Researcher: The target is a bacterial transcriptional regulator, possibly just one domain of it.

Target sequence: MKSQIDALRQLTHELLYLGMDGEPIYADRLYLLNSEVYSQAEALHGEKTGNDDEEAALCVTLLKAYSATIYNHGDKEEKVQEILDRSGKVLGKISDSLLKCQLLVACYGETFDEELAQEAHQIMNGWGDSLTTEQQNISDELQNVENDSYLHANTEL

Starting minibinder, 65 residues: MRLEEAVAELINEIRDENDPRFIEINFEPYEDFSRAEKRDIVRHVARWLRRAGIDAPIRVLRALR

Folding the sequences together gives this model.
């Protein structure tokens, strides 16, 4: 399962950063990448995990993958909700860690439940002044998600 | 039209603009998309802008229900 998770993480990153290299975004490439991210997320969605850390890692990966996909499937919201339910269960079972923080932030990006952001900040407060690269990355991501809450409110159609 | 085509068109147009004071998303060419689809398009464009370091506010034109 770890290799499938790593592959999906890499593919999700490629989808999110398409067009950042100065080249135009080609619609056929975006379509294929979007479809492949969704397909790999679907293949992993029903998989059973062997422990709580693996469950948390899978939930982070799936939430980020579905979030990165462009909406063209009617059941995406239901699938995201299923992963949020799994996430809620595993969050109660794992200790404060980078992984738990990553899962809290991923869930906050889907729900905008302020308690999730508050819990993530509490974990980050324990990290001190000299952050590792991964700790800085998740801190930046939380800030981005908090900014997305503002953007969501300003783009209501 | 596919959602991916709309996202690609909008982002590529933004990249071609001269230092905009704000980013306009006009859904007139995309009227067939649902409200949920249009919201998803705006979300993806906004996230792309943040990753690209573009700090221009977004305005949605001809918003549909």
């Amino acid at each position: 399962m770890k290799s499938q998770i790593d592959a999906l993480r890499q593919l999700t990153h490629e989808l999110l950063y398409l067009g950042m290299d100065g080249e135009p975004i080609y619609a056929d490439r975006l379509y294929l990448l979007n479809s492949e991210v969704y397909s790999q997320a679907e293949a992993l969605h029903g998989e059973k995990t062997g422990n709580d850390d693996e469950e948390a890692a899978l939930c982070v990966t799936l939430l980020k993958a579905y979030s990165a996909t462009i909406y063209n499937h009617g059941d995406k919201e239901e699938k995201v909700q299923e992963i949020l339910d799994r996430s809620g269960k595993v969050l109660g079972k794992i200790s404060d860690s980078l992984l738990k923080c990553q899962l809290l932030v991923a869930c906050y990006g889907e729900t905008f439940d302020e308690e999730l952001a508050q819990e993530a900040h509490q974990i980050m407060n324990g990290w001190g002044d000299s952050l590792t690269t991964e700790q800085q990355n998740i801190s930046d991501e939380l800030q981005n998600v908090e900014n997305d809450s503002y953007l969501h409110a300003n783009t209501e159609l | 039209m596919r959602l991916e085509e709309a996202v690609a068109e909008l982002i590529n147009e933004i990249r071609d603009e001269n230092d905009p004071r704000f980013i306009e998303i006009n859904f007139e060419p995309y009227e067939d998309f649902s409200r949920a689809e249009k919201r998803d398009i705006v979300r993806h464009v906004a996230r792309w802008l943040r990753r690209a370091g573009i700090d221009a506010p977004i305005r949605v034109l001809r918003a549909l229900r």

Where does the binder sit?

Modeller: Across several target helices and two loops, one around Met20 and Ile25, the other around Ile70 and Tyr71. The binder's two helices make most of the contacts. Every structure and outcome here is a computer prediction, not a measurement.

Researcher: Take R15Y, in the binder's first helix. Arg15 hydrogen-bonds to the backbone of target Gly22 and Glu23.

Modeller: The variant underperforms the start in silico and has no reliable placement on the target. Tyrosine probably cannot replace arginine's flexible reach and multiple donors to backbone carbonyls.

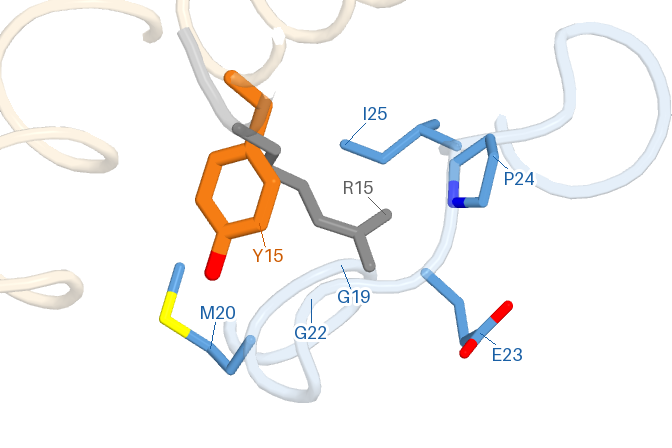
R15Y beside the target loop from Gly19 to Ile25, with the old side chain gray, the new one orange and target residues blue. Dashes in these pictures mark polar contacts in a single prediction; the description keeps to bonds found in a majority of the models.

Researcher: And N12V? Asn12, in the same helix, touches target Pro24 and Ile25 and hydrogen-bonds to the Ile25 backbone.

Modeller: By the model, it is less likely to bind. Valine still touches Ile25, but its side chain cannot make the hydrogen bond, which probably helps secure this loop. The start remains the working design.

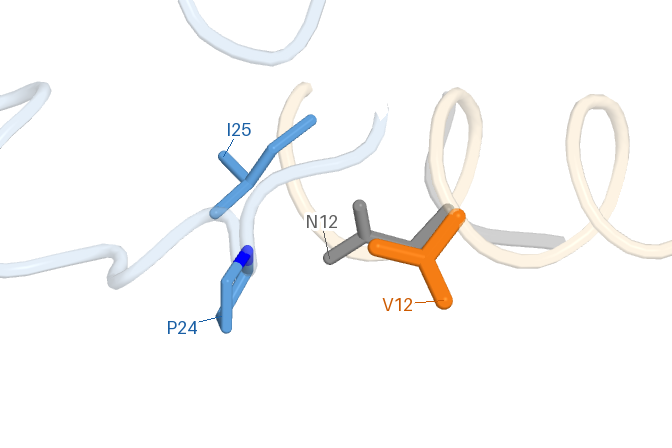
N12V with target Pro24 and Ile25.

Researcher: What about E4R/R15Q/A52V? Glu4, in the first helix, lies against target Leu30, Tyr31 and Ile70 and hydrogen-bonds to Asn34 and Asn72. Arg15 holds the loop backbone, and Ala52, in the second helix, touches target Met20.

Modeller: This underperforms by a wide margin in silico, with no dependable bound structure. Reversing the charge at position 4 could disrupt its hydrogen bonds, but the three effects cannot be separated.

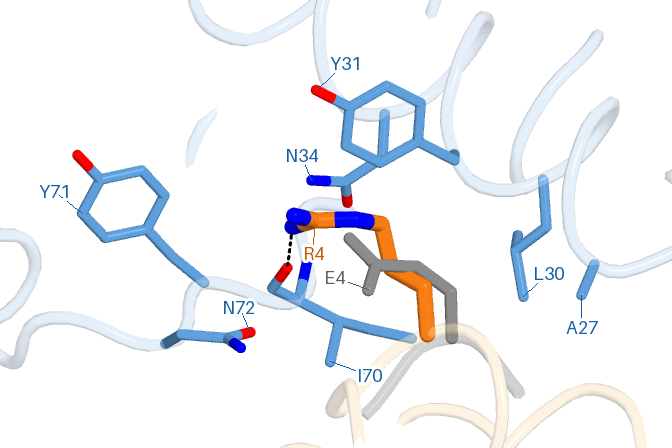
E4R among target Leu30, Tyr31, Asn34, Ile70 and Asn72.

Researcher: N12R/R51E/A52V changes Asn12 at target Ile25, Ala52 at Met20, and the second helix's Arg51, which rests against target Leu16, Tyr17 and Met20.

Modeller: The model finds it far less likely to bind and cannot place it with confidence. Several contacts around one target loop are at stake together, so no single substitution takes the blame.

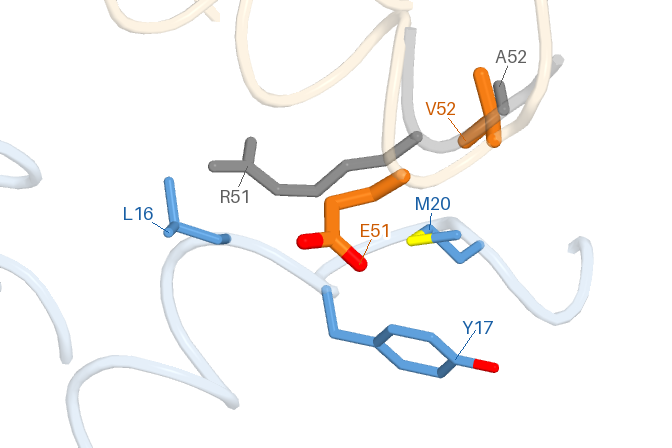
R51E and A52V near target Leu16, Tyr17 and Met20.

Researcher: How does A36K/L64N fare? Ala36, early in the second helix, has no consistent target contact, and Leu64, in the binder's tail, grazes target Leu157.

Modeller: It outperforms the start in silico and becomes the working design. Lys36 forms a salt bridge with target Glu77, while Asn64 makes no lasting contact. The new charge pair is a plausible cause, though it is not tested alone.

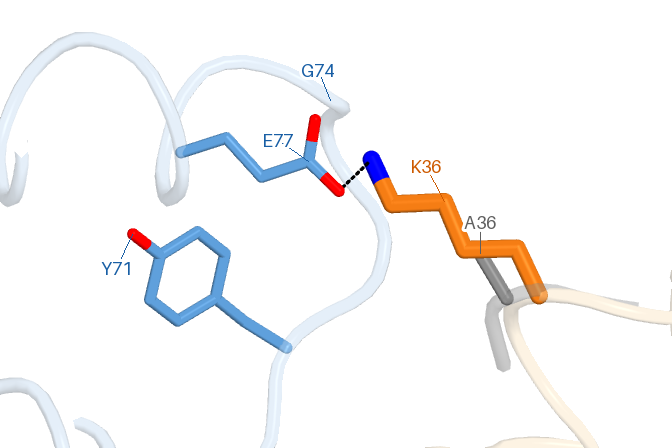
A36K with target Tyr71, Gly74 and Glu77.

Researcher: Consider E4K/A52I/V60F. Glu4 hydrogen-bonds to target Asn34, Ala52 meets Met20, and Val60, on a binder strand, touches target Leu157.

Modeller: Binding is much less likely, by the model, and no trustworthy complex emerges. This again pairs a positive charge at 4 with a bigger residue at 52, so either could be responsible, as could Phe60.

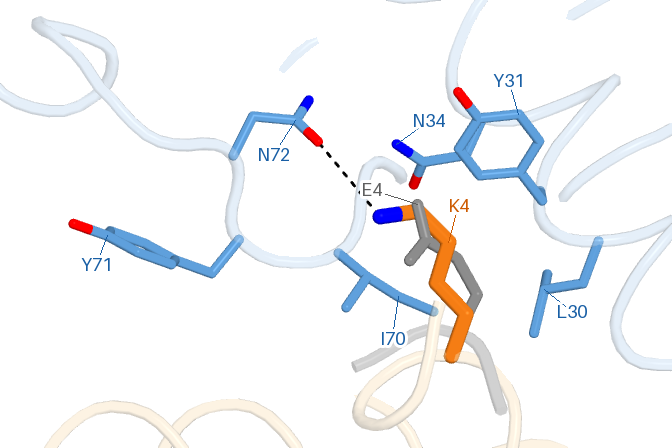
E4K among target Leu30, Tyr31, Asn34, Ile70 and Asn72.

Researcher: What does W48F do? Trp48, in the second helix, hydrogen-bonds to the backbone of target Leu18 and contacts Gly19, Met20 and Ile25.

Modeller: It underperforms the working design in silico. Phenylalanine keeps only the Met20 contact. Aromatic character alone seems insufficient here, since tryptophan offers both a broader ring and an NH for the loop backbone.

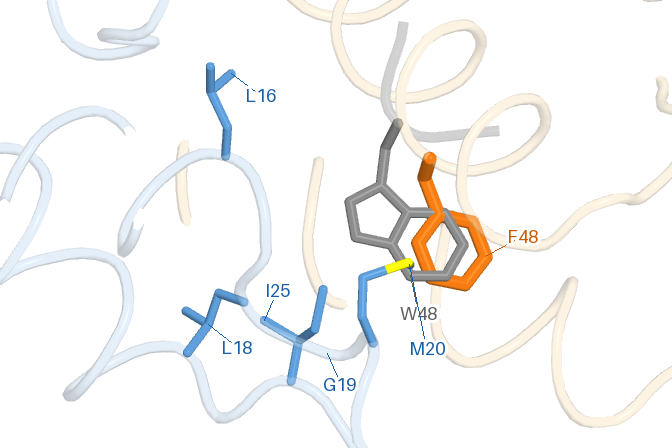
W48F with target Leu18, Gly19, Met20 and Ile25.

Researcher: And R39F/A46V/R51P, all in the second helix? Arg39 touches target Leu157, Ala46 just brushes Leu151, and Arg51 contacts Leu16 and Tyr17, hydrogen-bonding to the Leu16 backbone.

Modeller: The variant is far less likely to bind, by the model, and its position is uncertain. Proline is a natural suspect, because it disrupts helices and cannot donate that hydrogen bond, but this is only an inference.

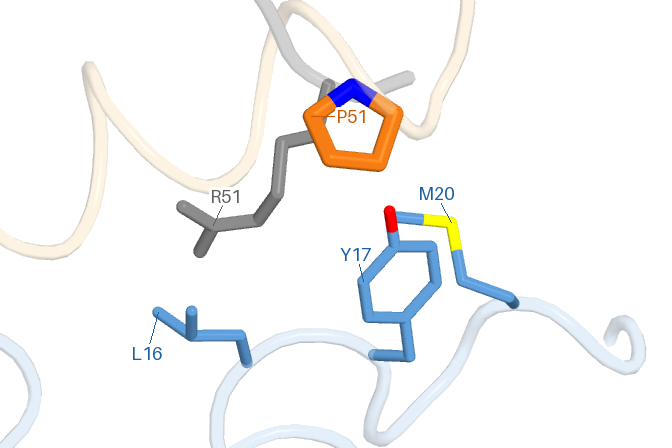
R51P near target Leu16, Tyr17 and Met20.

Researcher: What about A46V alone, where alanine only skims target Leu151?

Modeller: That outperforms the working design in silico and is carried forward. Valine nestles against Leu151 and Asp148, apparently filling space that alanine leaves open. The preceding loss therefore probably comes from R39F, R51P or both.

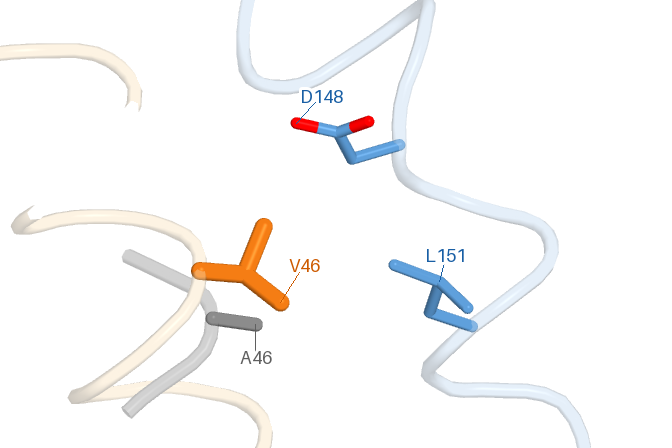
A46V with target Asp148 and Leu151.

Researcher: I11Q puts a polar residue in the first helix, where Ile11 leans on target Ile25.

Modeller: The model rates binding about equally likely, so Ile11 stays. Glutamine also touches Ile25, suggesting that its methylene groups can stand in for isoleucine here.

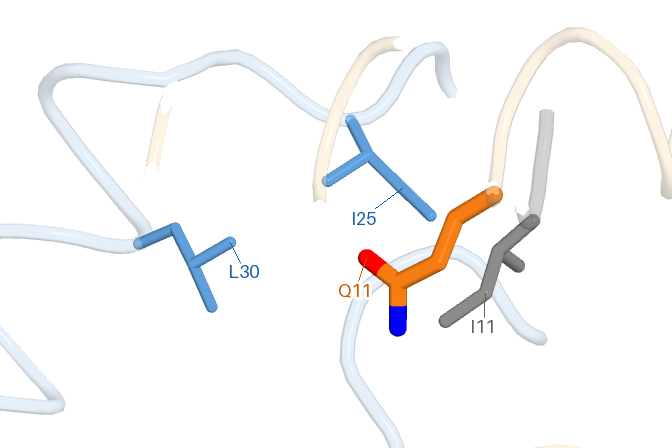
I11Q with target Ile25 and Leu30.

Researcher: Take R2K/A8L/N12S. Arg2, before the first helix, forms a salt bridge with target Asp28 and touches Tyr31. Ala8 sits against target Ile25 and Ala27, and Asn12 bonds to the Ile25 backbone.

Modeller: In silico, it underperforms badly. Lys2 keeps Tyr31 but loses the salt bridge, and Ser12 loses its hold on the target. Leu8 additionally reaches Leu30, yet binder Val7 and Ile11 lose contact with Leu30 and Ile25, respectively. The leucine may wedge the helix away, though all three substitutions could contribute.

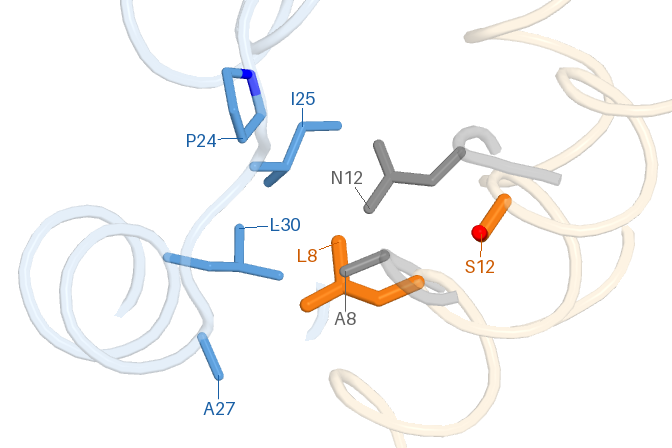
A8L and N12S with target Pro24, Ile25, Ala27 and Leu30.

Researcher: And R62G? Arg62, in the binder's tail, touches target Glu156 and Leu157 and hydrogen-bonds to the Leu157 backbone.

Modeller: It performs about the same in silico and is not adopted. Glycine gives up those contacts, so they seem to add little, perhaps because chain ends tend to be mobile.

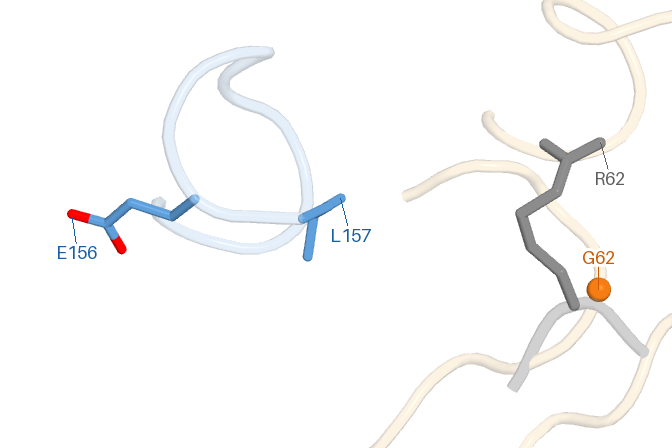
R62G with target Glu156 and Leu157.

Researcher: What happens with R50S? Arg50, in the second helix, lies along target Asn144 and forms a salt bridge with Asp148.

Modeller: The model makes it less likely to bind. Serine hydrogen-bonds to Asn144, but the salt bridge goes, as does a backbone bond between binder Ile58 and target Tyr150. A short, neutral side chain seems a poor replacement beside Asp148.

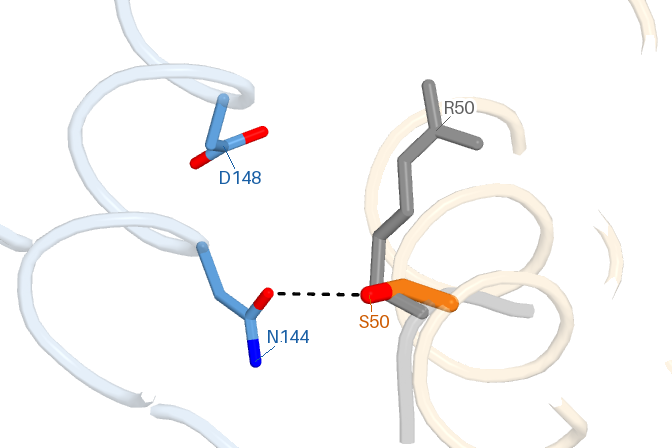
R50S with target Asn144 and Asp148.

Researcher: How about D40S? Asp40, in the second helix, touches target Tyr71 and hydrogen-bonds to its backbone.

Modeller: This one outperforms in silico, giving a new working design. Serine preserves the backbone bond and adds no contact, so the contacts do not explain the gain. A neutral hydroxyl may simply cost less to bury than a carboxylate.

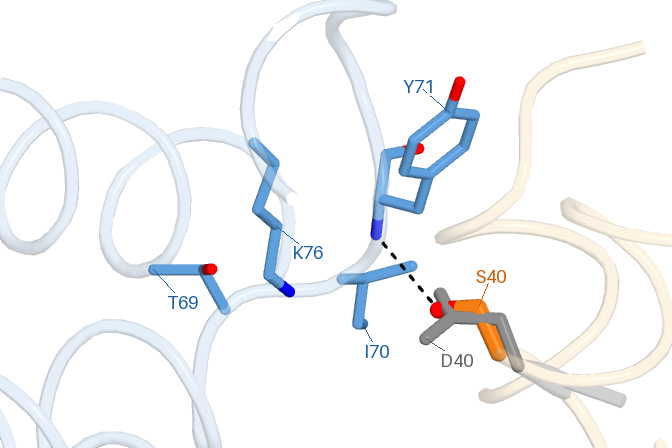
D40S with target Thr69, Ile70, Tyr71 and Lys76.

Researcher: Consider H44Q/R51D/L61H. His44, midway along the second helix, hydrogen-bonds to the backbone of target Ser67, Ala68 and Thr69 and touches Ile70. Arg51 holds target Leu16 and Tyr17, while Leu61, on a strand, has no regular target partner.

Modeller: By the model, it is much less likely to bind, with no convincing docked arrangement. Every variant that replaces Arg51 has fared very poorly, but each carries other substitutions, so its importance remains uncertain.

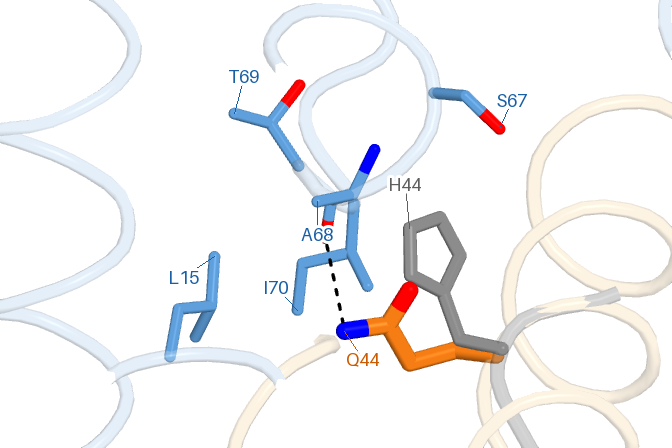
H44Q with target Leu15 and the stretch from Ser67 to Ile70.

Researcher: What does A52V do by itself, at alanine's contact with target Met20?

Modeller: It underperforms sharply in silico. Valine still touches Met20, but binder Trp48 loses its contact with target Gly19, and hydrogen bonds shift along the helix. There seems to be little room for a branched side chain. That could also account for the earlier losses with valine or isoleucine here, leaving their companion substitutions unjudged.

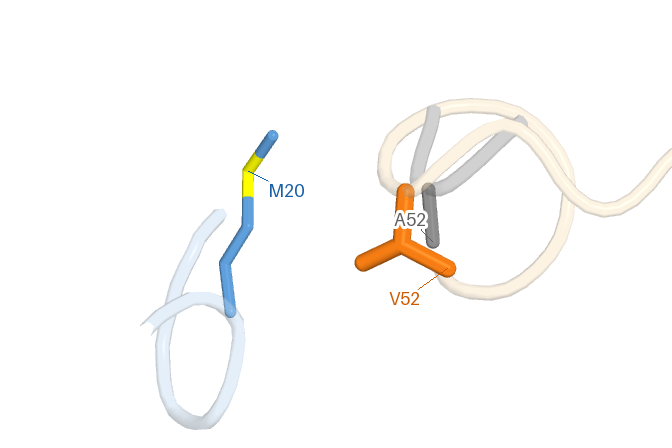
A52V against target Met20.

Researcher: And R50Y, putting a ring where Arg50 touches target Asn144 and pairs with Asp148?

Modeller: Binding becomes far less likely, by the model. Tyrosine contacts target Asn147 instead, and binder Val46 loses touch with Asp148. Serine and tyrosine both forfeit the salt bridge, which suggests the charge matters, and the rigid ring may fit poorly as well.

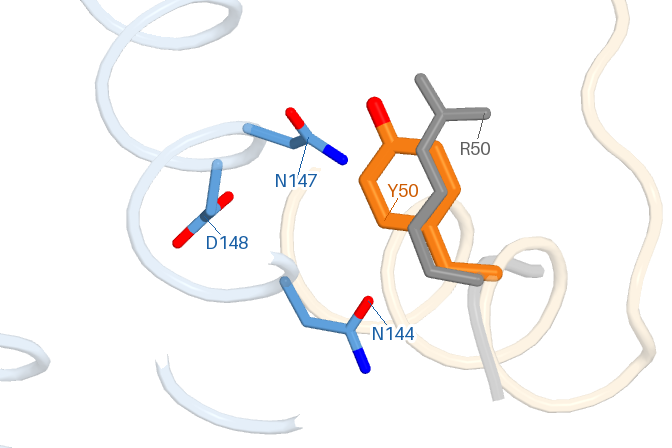
R50Y with target Asn144, Asn147 and Asp148.

Researcher: What about H44F/R47G/A63L? His44 bonds to the target backbone from Ser67 to Thr69. Arg47, one turn along, hydrogen-bonds to target Ser67 and the Gly109 backbone, and Ala63, in the tail, grazes target Thr155.

Modeller: The variant outperforms the working design in silico and replaces it. Phe44 trades the hydrogen bonds for a hydrophobic pocket formed by target Leu15, Leu16, Leu30 and Ile70. Neither Gly47 nor Leu63 makes steady contact, but binder Arg43 takes over the Gly109 bond. Burying the ring plausibly drives the gain, perhaps with room made by glycine, though no variant separates them.

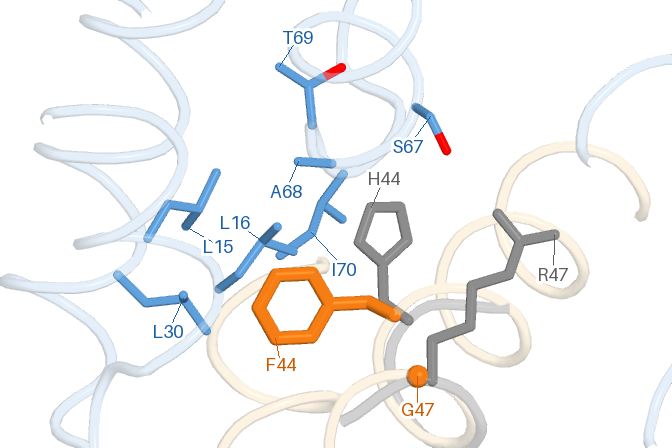
H44F and R47G with target Leu15, Leu16, Leu30 and Ser67 to Ile70.

Researcher: Which design is best overall?

Modeller: That one, carrying A36K/D40S/H44F/A46V/R47G/A63L/L64N. By the model, it is far more likely to bind than the start, and its interface is predicted with confidence.

Final sequence: MRLEEAVAELINEIRDENDPRFIEINFEPYEDFSRKEKRSIVRFVVGWLRRAGIDAPIRVLRLNR

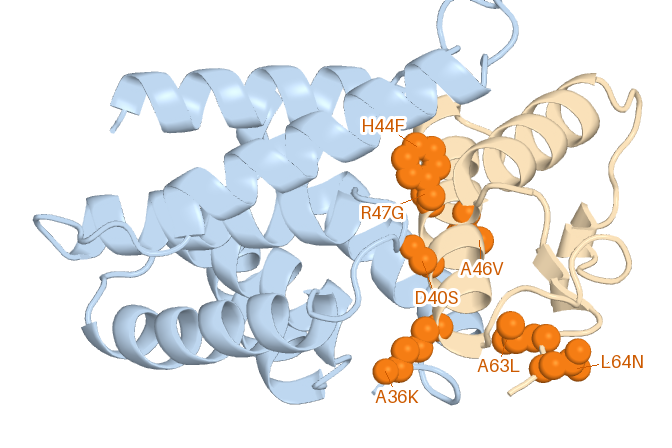
The final complex, with the target pale blue, the binder pale orange and side chains that differ from the start shown as orange spheres.

Researcher: So what does this target want from a binder?

Modeller: The predictions favor hydrogen-bond donors along the target loop from Leu18 to Ile25, supplied by binder Asn12, Arg15 and Trp48, with a small alanine at 52 beside Met20. They favor arginine at 50 facing target Asp148, valine at 46 against Leu151, and serine at 40 by the Tyr71 backbone.

Phenylalanine at 44 in the target's leucine-rich pocket and lysine at 36 facing Glu77 also look favorable, though both come with other substitutions. Binder Glu4 and Arg51 are sensible to keep, on weaker evidence, while positions 11 and 62 tolerate the changes tried. The predictions argue against branching at 52, removing the charge at 50, and giving up the hydrogen bonds to the loop around target Met20.